# A helical minibinder against a cupin domain protein

The target was a cupin domain-containing protein from Bacteroidota. Its binding site spanned strands, loops and helices, including a helix near the C terminus.

Target sequence: MSAVFLLGFLAAMGFKEKANPEKHIAISDFPKNMVINHLDDWGGMSVAVNEMPAGTDLGPLLEGLKNNSCQVPHWGYIIKGSLKMIYDEDGEVILNEGDLFYMPPGHSAVVLDDLKLLDFSPEKGMKQVVEHIEKKVAEMNQN

Starting binder, 64 residues: MKEERGWLTESDREFFRAALRALKKASNPGEQRAVYKAFKKRSRTPTQLLLAVLAYMPAKRARQ

The predicted pose of the binder on its target:
């Protein structure tokens, strides 16, 4: 039995680390110690439940992307806190607890009050943004 | 019942606020970097280490 066949069997048995839940996850079980707490490719979407403390400025994390901003649309809900959105061409908007939101491409943000939000975005575009952010953080940690 | 707590504790939020205050008081880039390194050394968890990085990035990137 070749190693390729054994690897296929192990993958079928769910030996992949941190596989996505099939259809649901309690919010209390959501990943909690990543830069972006998200599930990749969950039904074609990136799904995030993120916390960011008041004072967080996303601008430096987005530096190097087009217009130094996120070009991926987001849809979601503010669970707690507040967020100042900075749009490339449409000024600034404050999102508050209980708001539903759509963030068109071309945005950055500053956290005004300790924030928790639910966020849905296209999987492929958001995966690239997450990788960019993680690279920026890792580069800082190595210094 | 404690769903709203997430991964940030009150200690984490206090750590971040202290880092931001110290960075704001720093008079020059050298002092800002020294504050950053001090908070990295003080971090007790991966979350606090991340928060130290996030606090410093605006000061490193921009001229204000």
């Amino acid at each position: 039995m070749s190693a390729v066949f054994l690897l296929g069997f192990l993958a079928a048995m769910g030996f992949k680390e941190k596989a996505n839940p099939e259809k649901h996850i309690a919010i209390s079980d959501f990943p909690k110690n990543m830069v972006i707490n998200h599930l990749d490719d969950w039904g074609g979407m990136s799904v995030a439940v993120n916390e960011m403390p008041a004072g967080t400025d996303l601008g430096p994390l987005l530096e190097g992307l087009k217009n130094n901003s996120c070009q991926v649309p987001h849809w979601g809900y503010i669970i707690k806190g507040s967020l100042k959105m900075i749009y490339d061409e449409d000024g600034e908007v404050i999102l508050n607890e209980g708001d539903l939101f759509y963030m068109p491409p071309g945005h950055s943000a500053v956290v005004l009050d300790d924030l928790k939000l639910l966020d849905f975005s296209p999987e492929k575009g958001m995966k690239q943004v997450v990788e960019h952010i993680e690279k920026k953080v890792a580069e800082m940690n190595q210094n | 019942m404690k769903e709203e707590r997430g991964w940030l504790t009150e200690s984490d939020r206090e750590f971040f606020r202290a880092a931001l205050r110290a960075l704001k008081k720093a008079s020059n880039p050298g002092e800002q970097r020294a504050v950053y390194k001090a908070f990295k050394k003080r971090s007790r968890t991966p979350t606090q280490l991340l928060l130290a990085v996030l606090a410093y990035m605006p000061a490193k990137r921009a001229r204000q």

All structures and binding effects described here were computed, not measured. Each trial altered the best design so far, called the incumbent, and was compared with it.

## The third helix and its neighbors

In trial 1, the binder with P58Q was predicted to outbind the starting design by a wide margin. The proline, in helix 3, had rested against target P60. Glutamine instead lay against target D57 and hydrogen-bonded to the backbone of G55 and D57. Its amide probably suited this loop by offering hydrogen bonds that proline could not. The change was kept.

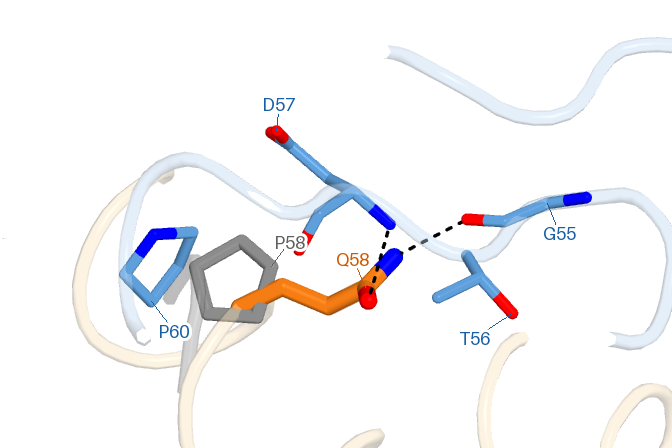
P58Q beside target G55, T56, D57 and P60, with the old side chain gray, the new one orange and target residues blue. In every panel, a dashed line is a polar contact in that particular model; the text goes by what most predictions agree on, which may be fewer bonds.

In trial 2, introducing T47H, V53F and Q58N into helix 3 severely impaired predicted binding. No reliable pose emerged. Previously, binder T47 had hydrogen-bonded to target N33, and binder V53 had touched target V137, M140 and N141. Phenylalanine may have been too bulky, or asparagine too short to replace Q58, but neither was tested alone.

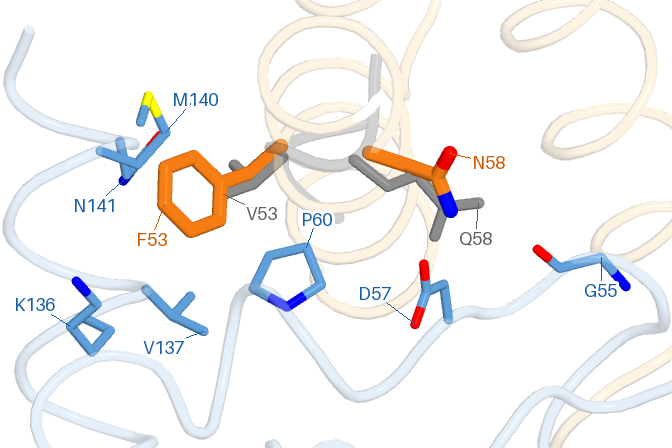
Q58N and V53F, laid onto the earlier pose, near target G55, D57, V137 and M140.

In trial 3, with R5M, K40F and R61T made, recognition was expected to deteriorate sharply, and the binder could not be placed with confidence. Binder R5 had lacked a steady partner, but K40, in helix 2, had hydrogen-bonded to target N141, which a phenylalanine side chain cannot do. Threonine also shortened a residue that had reached target G59 and P60.

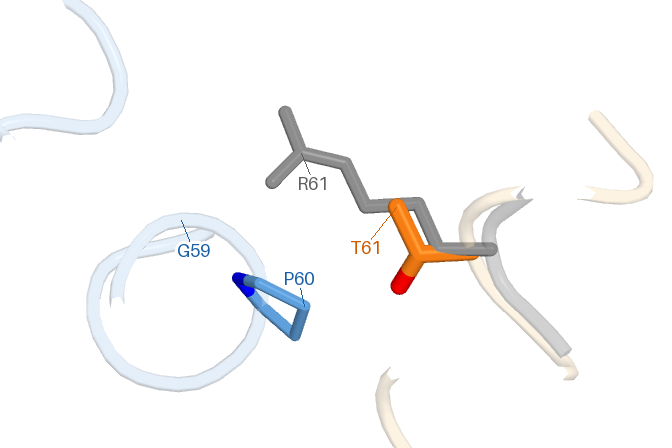
R61T beside target G59 and P60.

In trial 4, the model indicated that F16Q, L51M and V53F likely diminished binding greatly. The pose was again uncertain. Binder F16, in helix 1, had covered target P53, G55 and T56, while binder L51 also touched that proline. Weakening this nonpolar cover, or crowding position 53, might have been responsible.

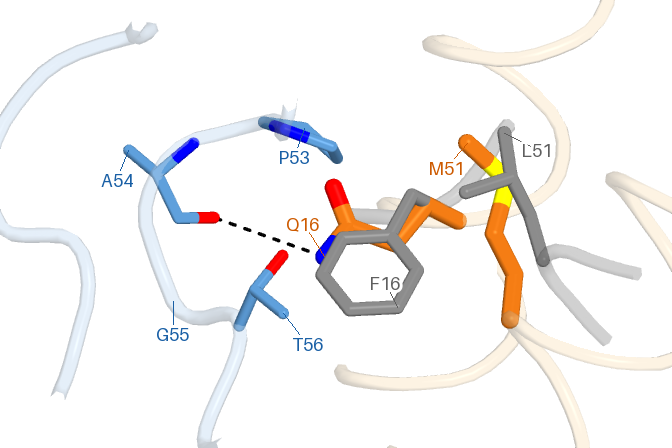
F16Q and L51M near target P53, A54, G55 and T56.

In trial 5, the binder with R61Y roughly matched the incumbent in predicted binding. Near the end of helix 3, tyrosine preserved arginine's contacts with target G59 and P60 and added E63, while binder L50 lost touch with target V137. Gain and loss may have cancelled, and arginine stayed.

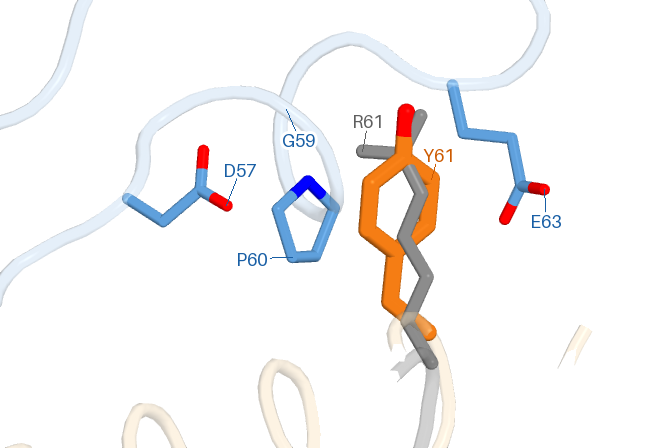
R61Y beside target D57, G59, P60 and E63.

## The N-terminal loop and the helical face

In trial 6, introducing E3D had essentially no effect on predicted binding. Neither acidic residue made steady contact from this loop position. Binder W7 lost contact with target I27 at no evident cost, and the change was not kept.

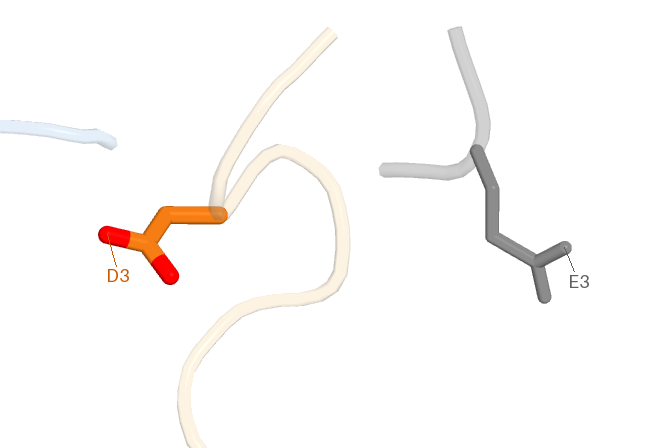
E3D, with the old binder laid onto the new pose and no target residue close enough to draw.

In trial 7, with M57L made, recognition was expected to deteriorate markedly. From helix 3, methionine had reached target P60, L61, K136, V137 and M140, whereas leucine touched only M140. Binder K60 also lost contact with target M140. Methionine's long, flexible chain apparently bridged the target's helices in a way that shorter, branched leucine could not.

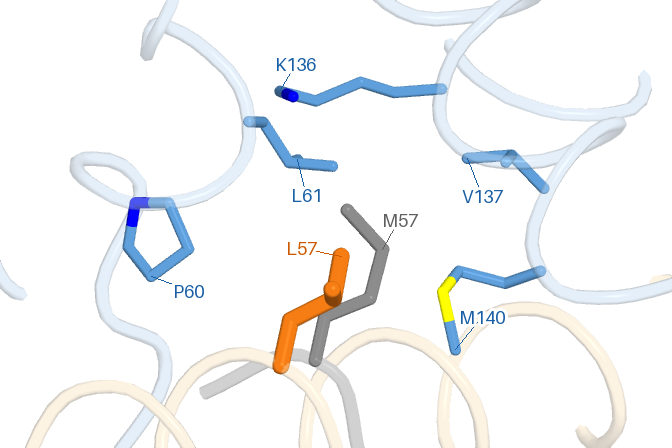
M57L among target P60, L61, K136, V137 and M140.

In trial 8, the model indicated that L8P, R13Y and F16Y likely weakened binding severely. It found no dependable pose. Binder L8 had formed a backbone hydrogen bond with target E51, and binder R13 a salt bridge with target D114. Proline lacks a backbone NH and tyrosine a positive charge, so both links may have been at risk. F16Y also added a hydroxyl near target P53.

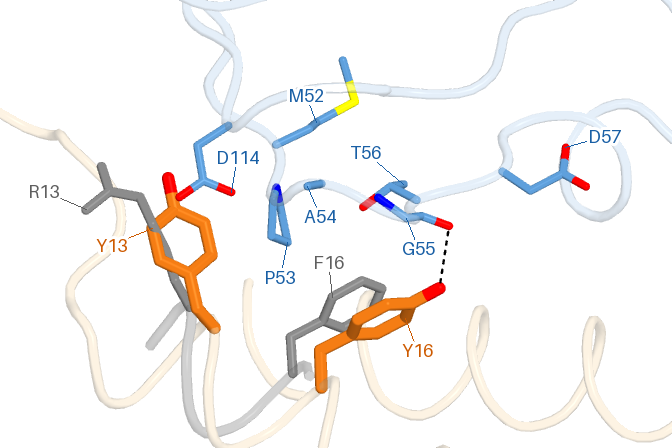
F16Y and R13Y near target P53, G55, T56 and D114.

In trial 9, the binder with T47Q, M57Y and R61N fell far short of the incumbent in predicted binding. Tyrosine hydrogen-bonded to target K136 but missed L61 and V137. Glutamine lost threonine's bond to target N33, and asparagine retained only target P60. The new polar contact apparently could not offset these losses.

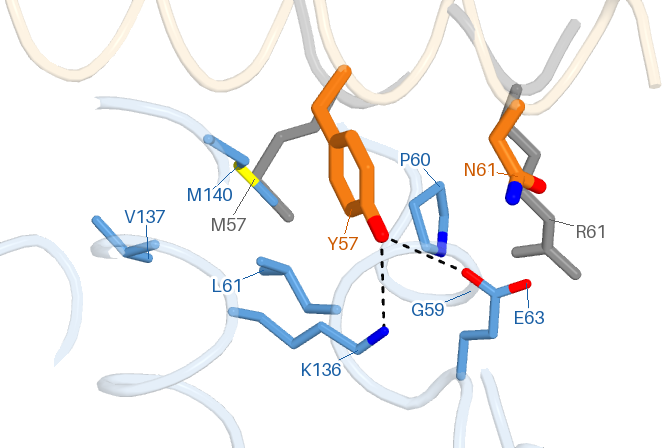
M57Y and R61N near target P60, L61, K136, V137 and M140.

In trial 10, introducing K2P, E4N and V53I improved predicted binding. Binder positions 2 and 4 had no steady contacts before or after, and isoleucine met the same target residues as valine: V137, M140 and N141. Its extra carbon may have improved the fit, but the contacts did not explain the gain. All three changes were kept.

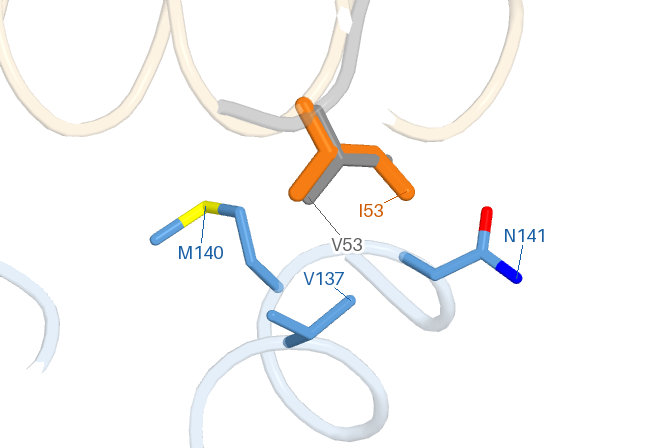
V53I against target V137, M140 and N141.

## The edges of the interface

In trial 11, with R61Y made on the new incumbent, recognition was expected to deteriorate. Here arginine had formed salt bridges with target D57 and E63, unlike in trial 5. Tyrosine lay against target G59, P60 and E63 but carried no charge, which plausibly made the same change costlier in this setting.

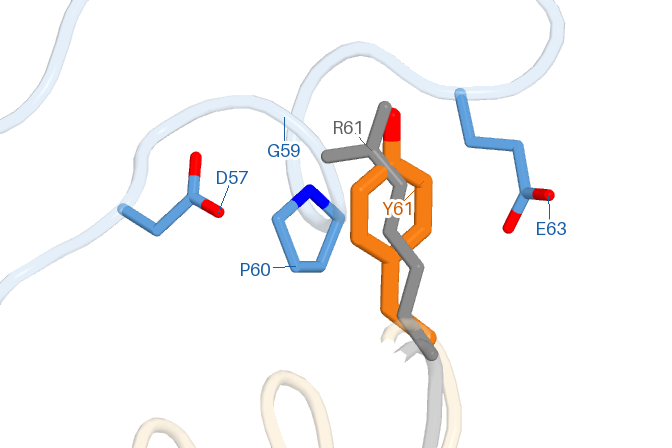
R61Y beside target D57, G59, P60 and E63.

In trial 12, the model indicated that G6W, W7D and I53F likely diminished binding greatly. Binder W7 had lain against target F30, V49 and E51. Aspartate gave up that packing and, although it paired with target K32, brought a like charge near E51. The new W6 reached target K32, N33, M34 and E51, and the new F53 touched the C-terminal helix. However, the pose shifted, and binder Y36 and K40 lost their hydrogen bonds to that helix.

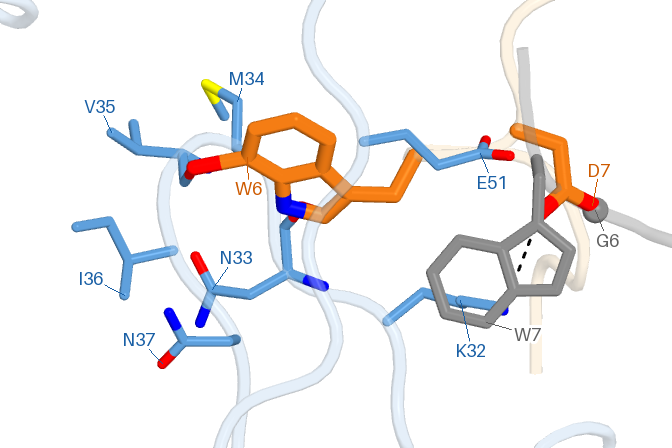
W7D and G6W near target K32, N33, M34 and E51.

In trial 13, the binder with Y36E was predicted to underperform the incumbent badly. From helix 2, tyrosine had hydrogen-bonded to the backbone of target M140, whereas glutamate only grazed M140 and N143. A shorter, negatively charged side chain was probably unable to serve as a donor to the backbone carbonyl.

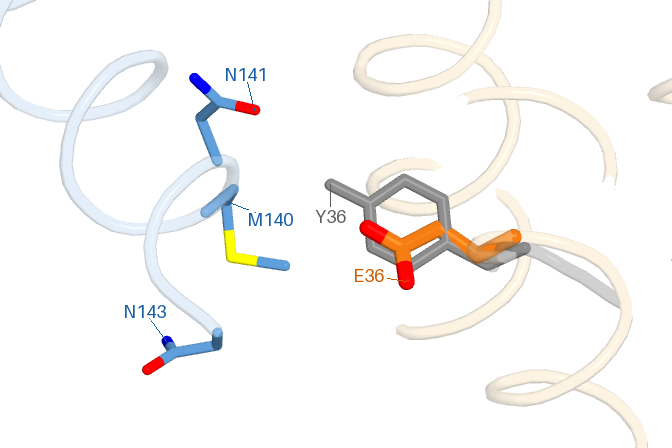
Y36E near target M140, N141 and N143.

In trial 14, introducing L8N, M57W and Q58H strongly impaired predicted binding. Asparagine still hydrogen-bonded to target E51 but lost leucine's packing against E51, M52 and P53. Tryptophan missed target L61, and histidine bonded to target D57 without reproducing glutamine's backbone bonds. Any of these losses could have contributed.

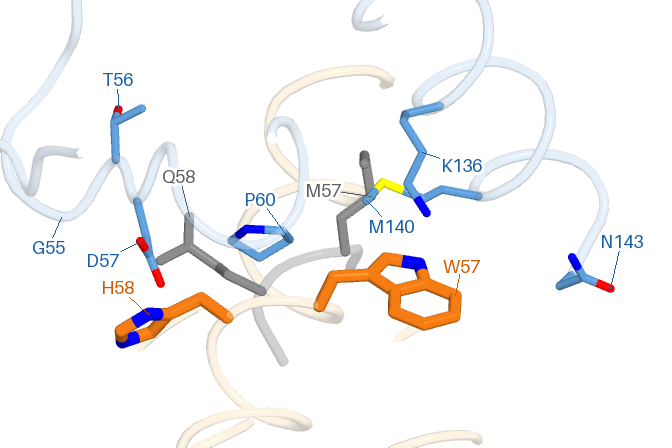
M57W and Q58H near target G55, D57, P60 and M140.

In trial 15, with W7E, K24L and Y36H made, recognition was expected to deteriorate steeply, and no trustworthy pose remained. Binder K24 had made no steady contact. The other changes put an acid in place of the ring beside target E51 and shortened the donor to target M140, making them the likelier causes.

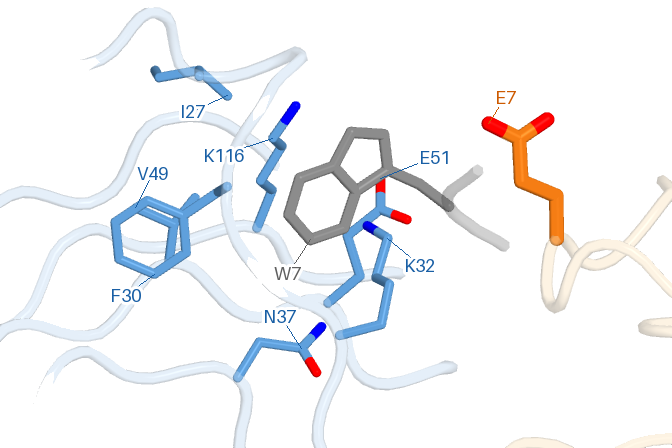
W7E, laid onto the earlier pose, near target F30, K32, V49 and E51.

## The first and third helices

In trial 16, the model indicated that R13P, M57G and R61Q likely diminished binding. Glycine gave up nearly all of methionine's packing, and glutamine lost the salt bridges to target D57 and E63. Proline could not pair with target D114, but binder R17 took over that salt bridge. This may have softened the decline, although the contacts left unclear why it was milder than with M57L.

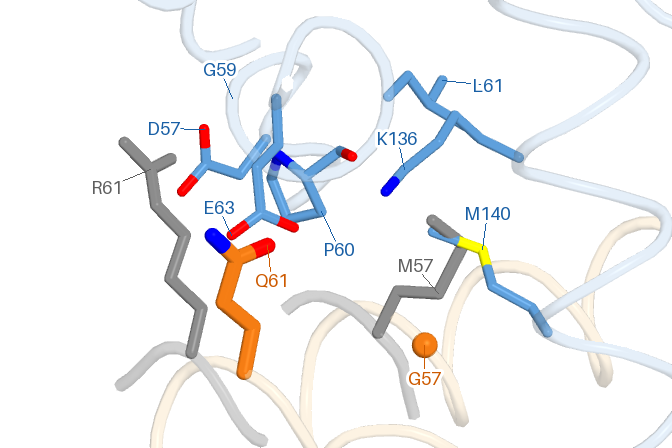
R61Q and M57G near target D57, P60, L61, E63 and M140.

In trial 17, the binder with M1L, L54Q and R61Y was predicted to outbind the incumbent. Position 1 had no steady contact in either form. Binder L54 had touched target L61, whereas glutamine lay against target T56 and hydrogen-bonded to the backbone of D57. Tyrosine again traded salt bridges for packing. Since R61Y alone had been unfavorable on this incumbent, L54Q was the likeliest source of the gain, though it was never isolated. All three changes were kept.

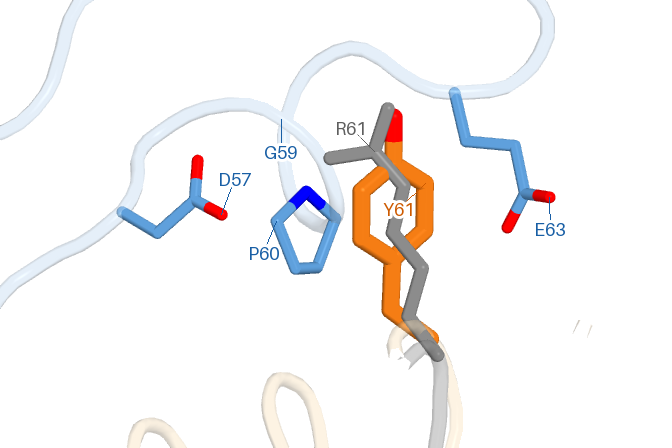
R61Y beside target D57, G59, P60 and E63.

## The assembled interface

The best design came from trial 17 and carried M1L, K2P, E4N, V53I, L54Q, P58Q and R61Y. It was predicted to bind far better than the start, with a confidently modelled interface.

Final binder: LPENRGWLTESDREFFRAALRALKKASNPGEQRAVYKAFKKRSRTPTQLLLAIQAYMQAKYARQ

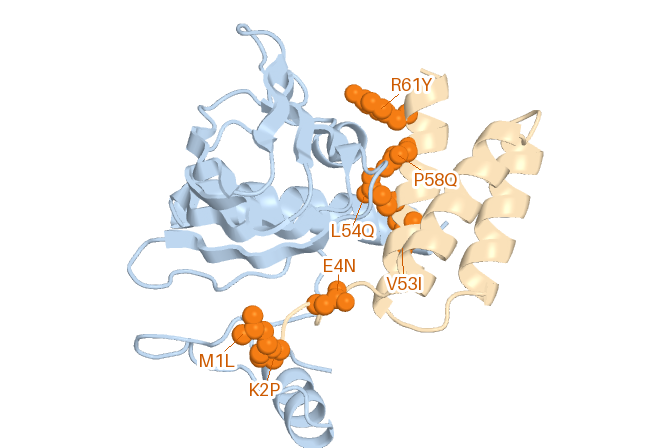
The final complex, with the target pale blue, the binder pale orange and side chains that differ from the start as orange spheres.

The predictions favored glutamine at binder position 58, and less certainly at 54, to hydrogen-bond to the backbone of the target's G55–D57 loop. They also favored flexible methionine at 57, bridging target P60, L61 and M140, and a Y36 donor to the backbone of M140. Grouped changes suggested keeping nonpolar W7, L8 and F16 against the target's strand and adjoining loops, a modest aliphatic residue at 53, R13 opposite target D114, and K40 opposite target N141. Position 61 accepted arginine or tyrosine, depending on context.

The predictions disfavored replacing binder M57 or placing glutamate at 36. Acids at 7 and phenylalanine at 53 also appeared only in much poorer designs, though always alongside other changes.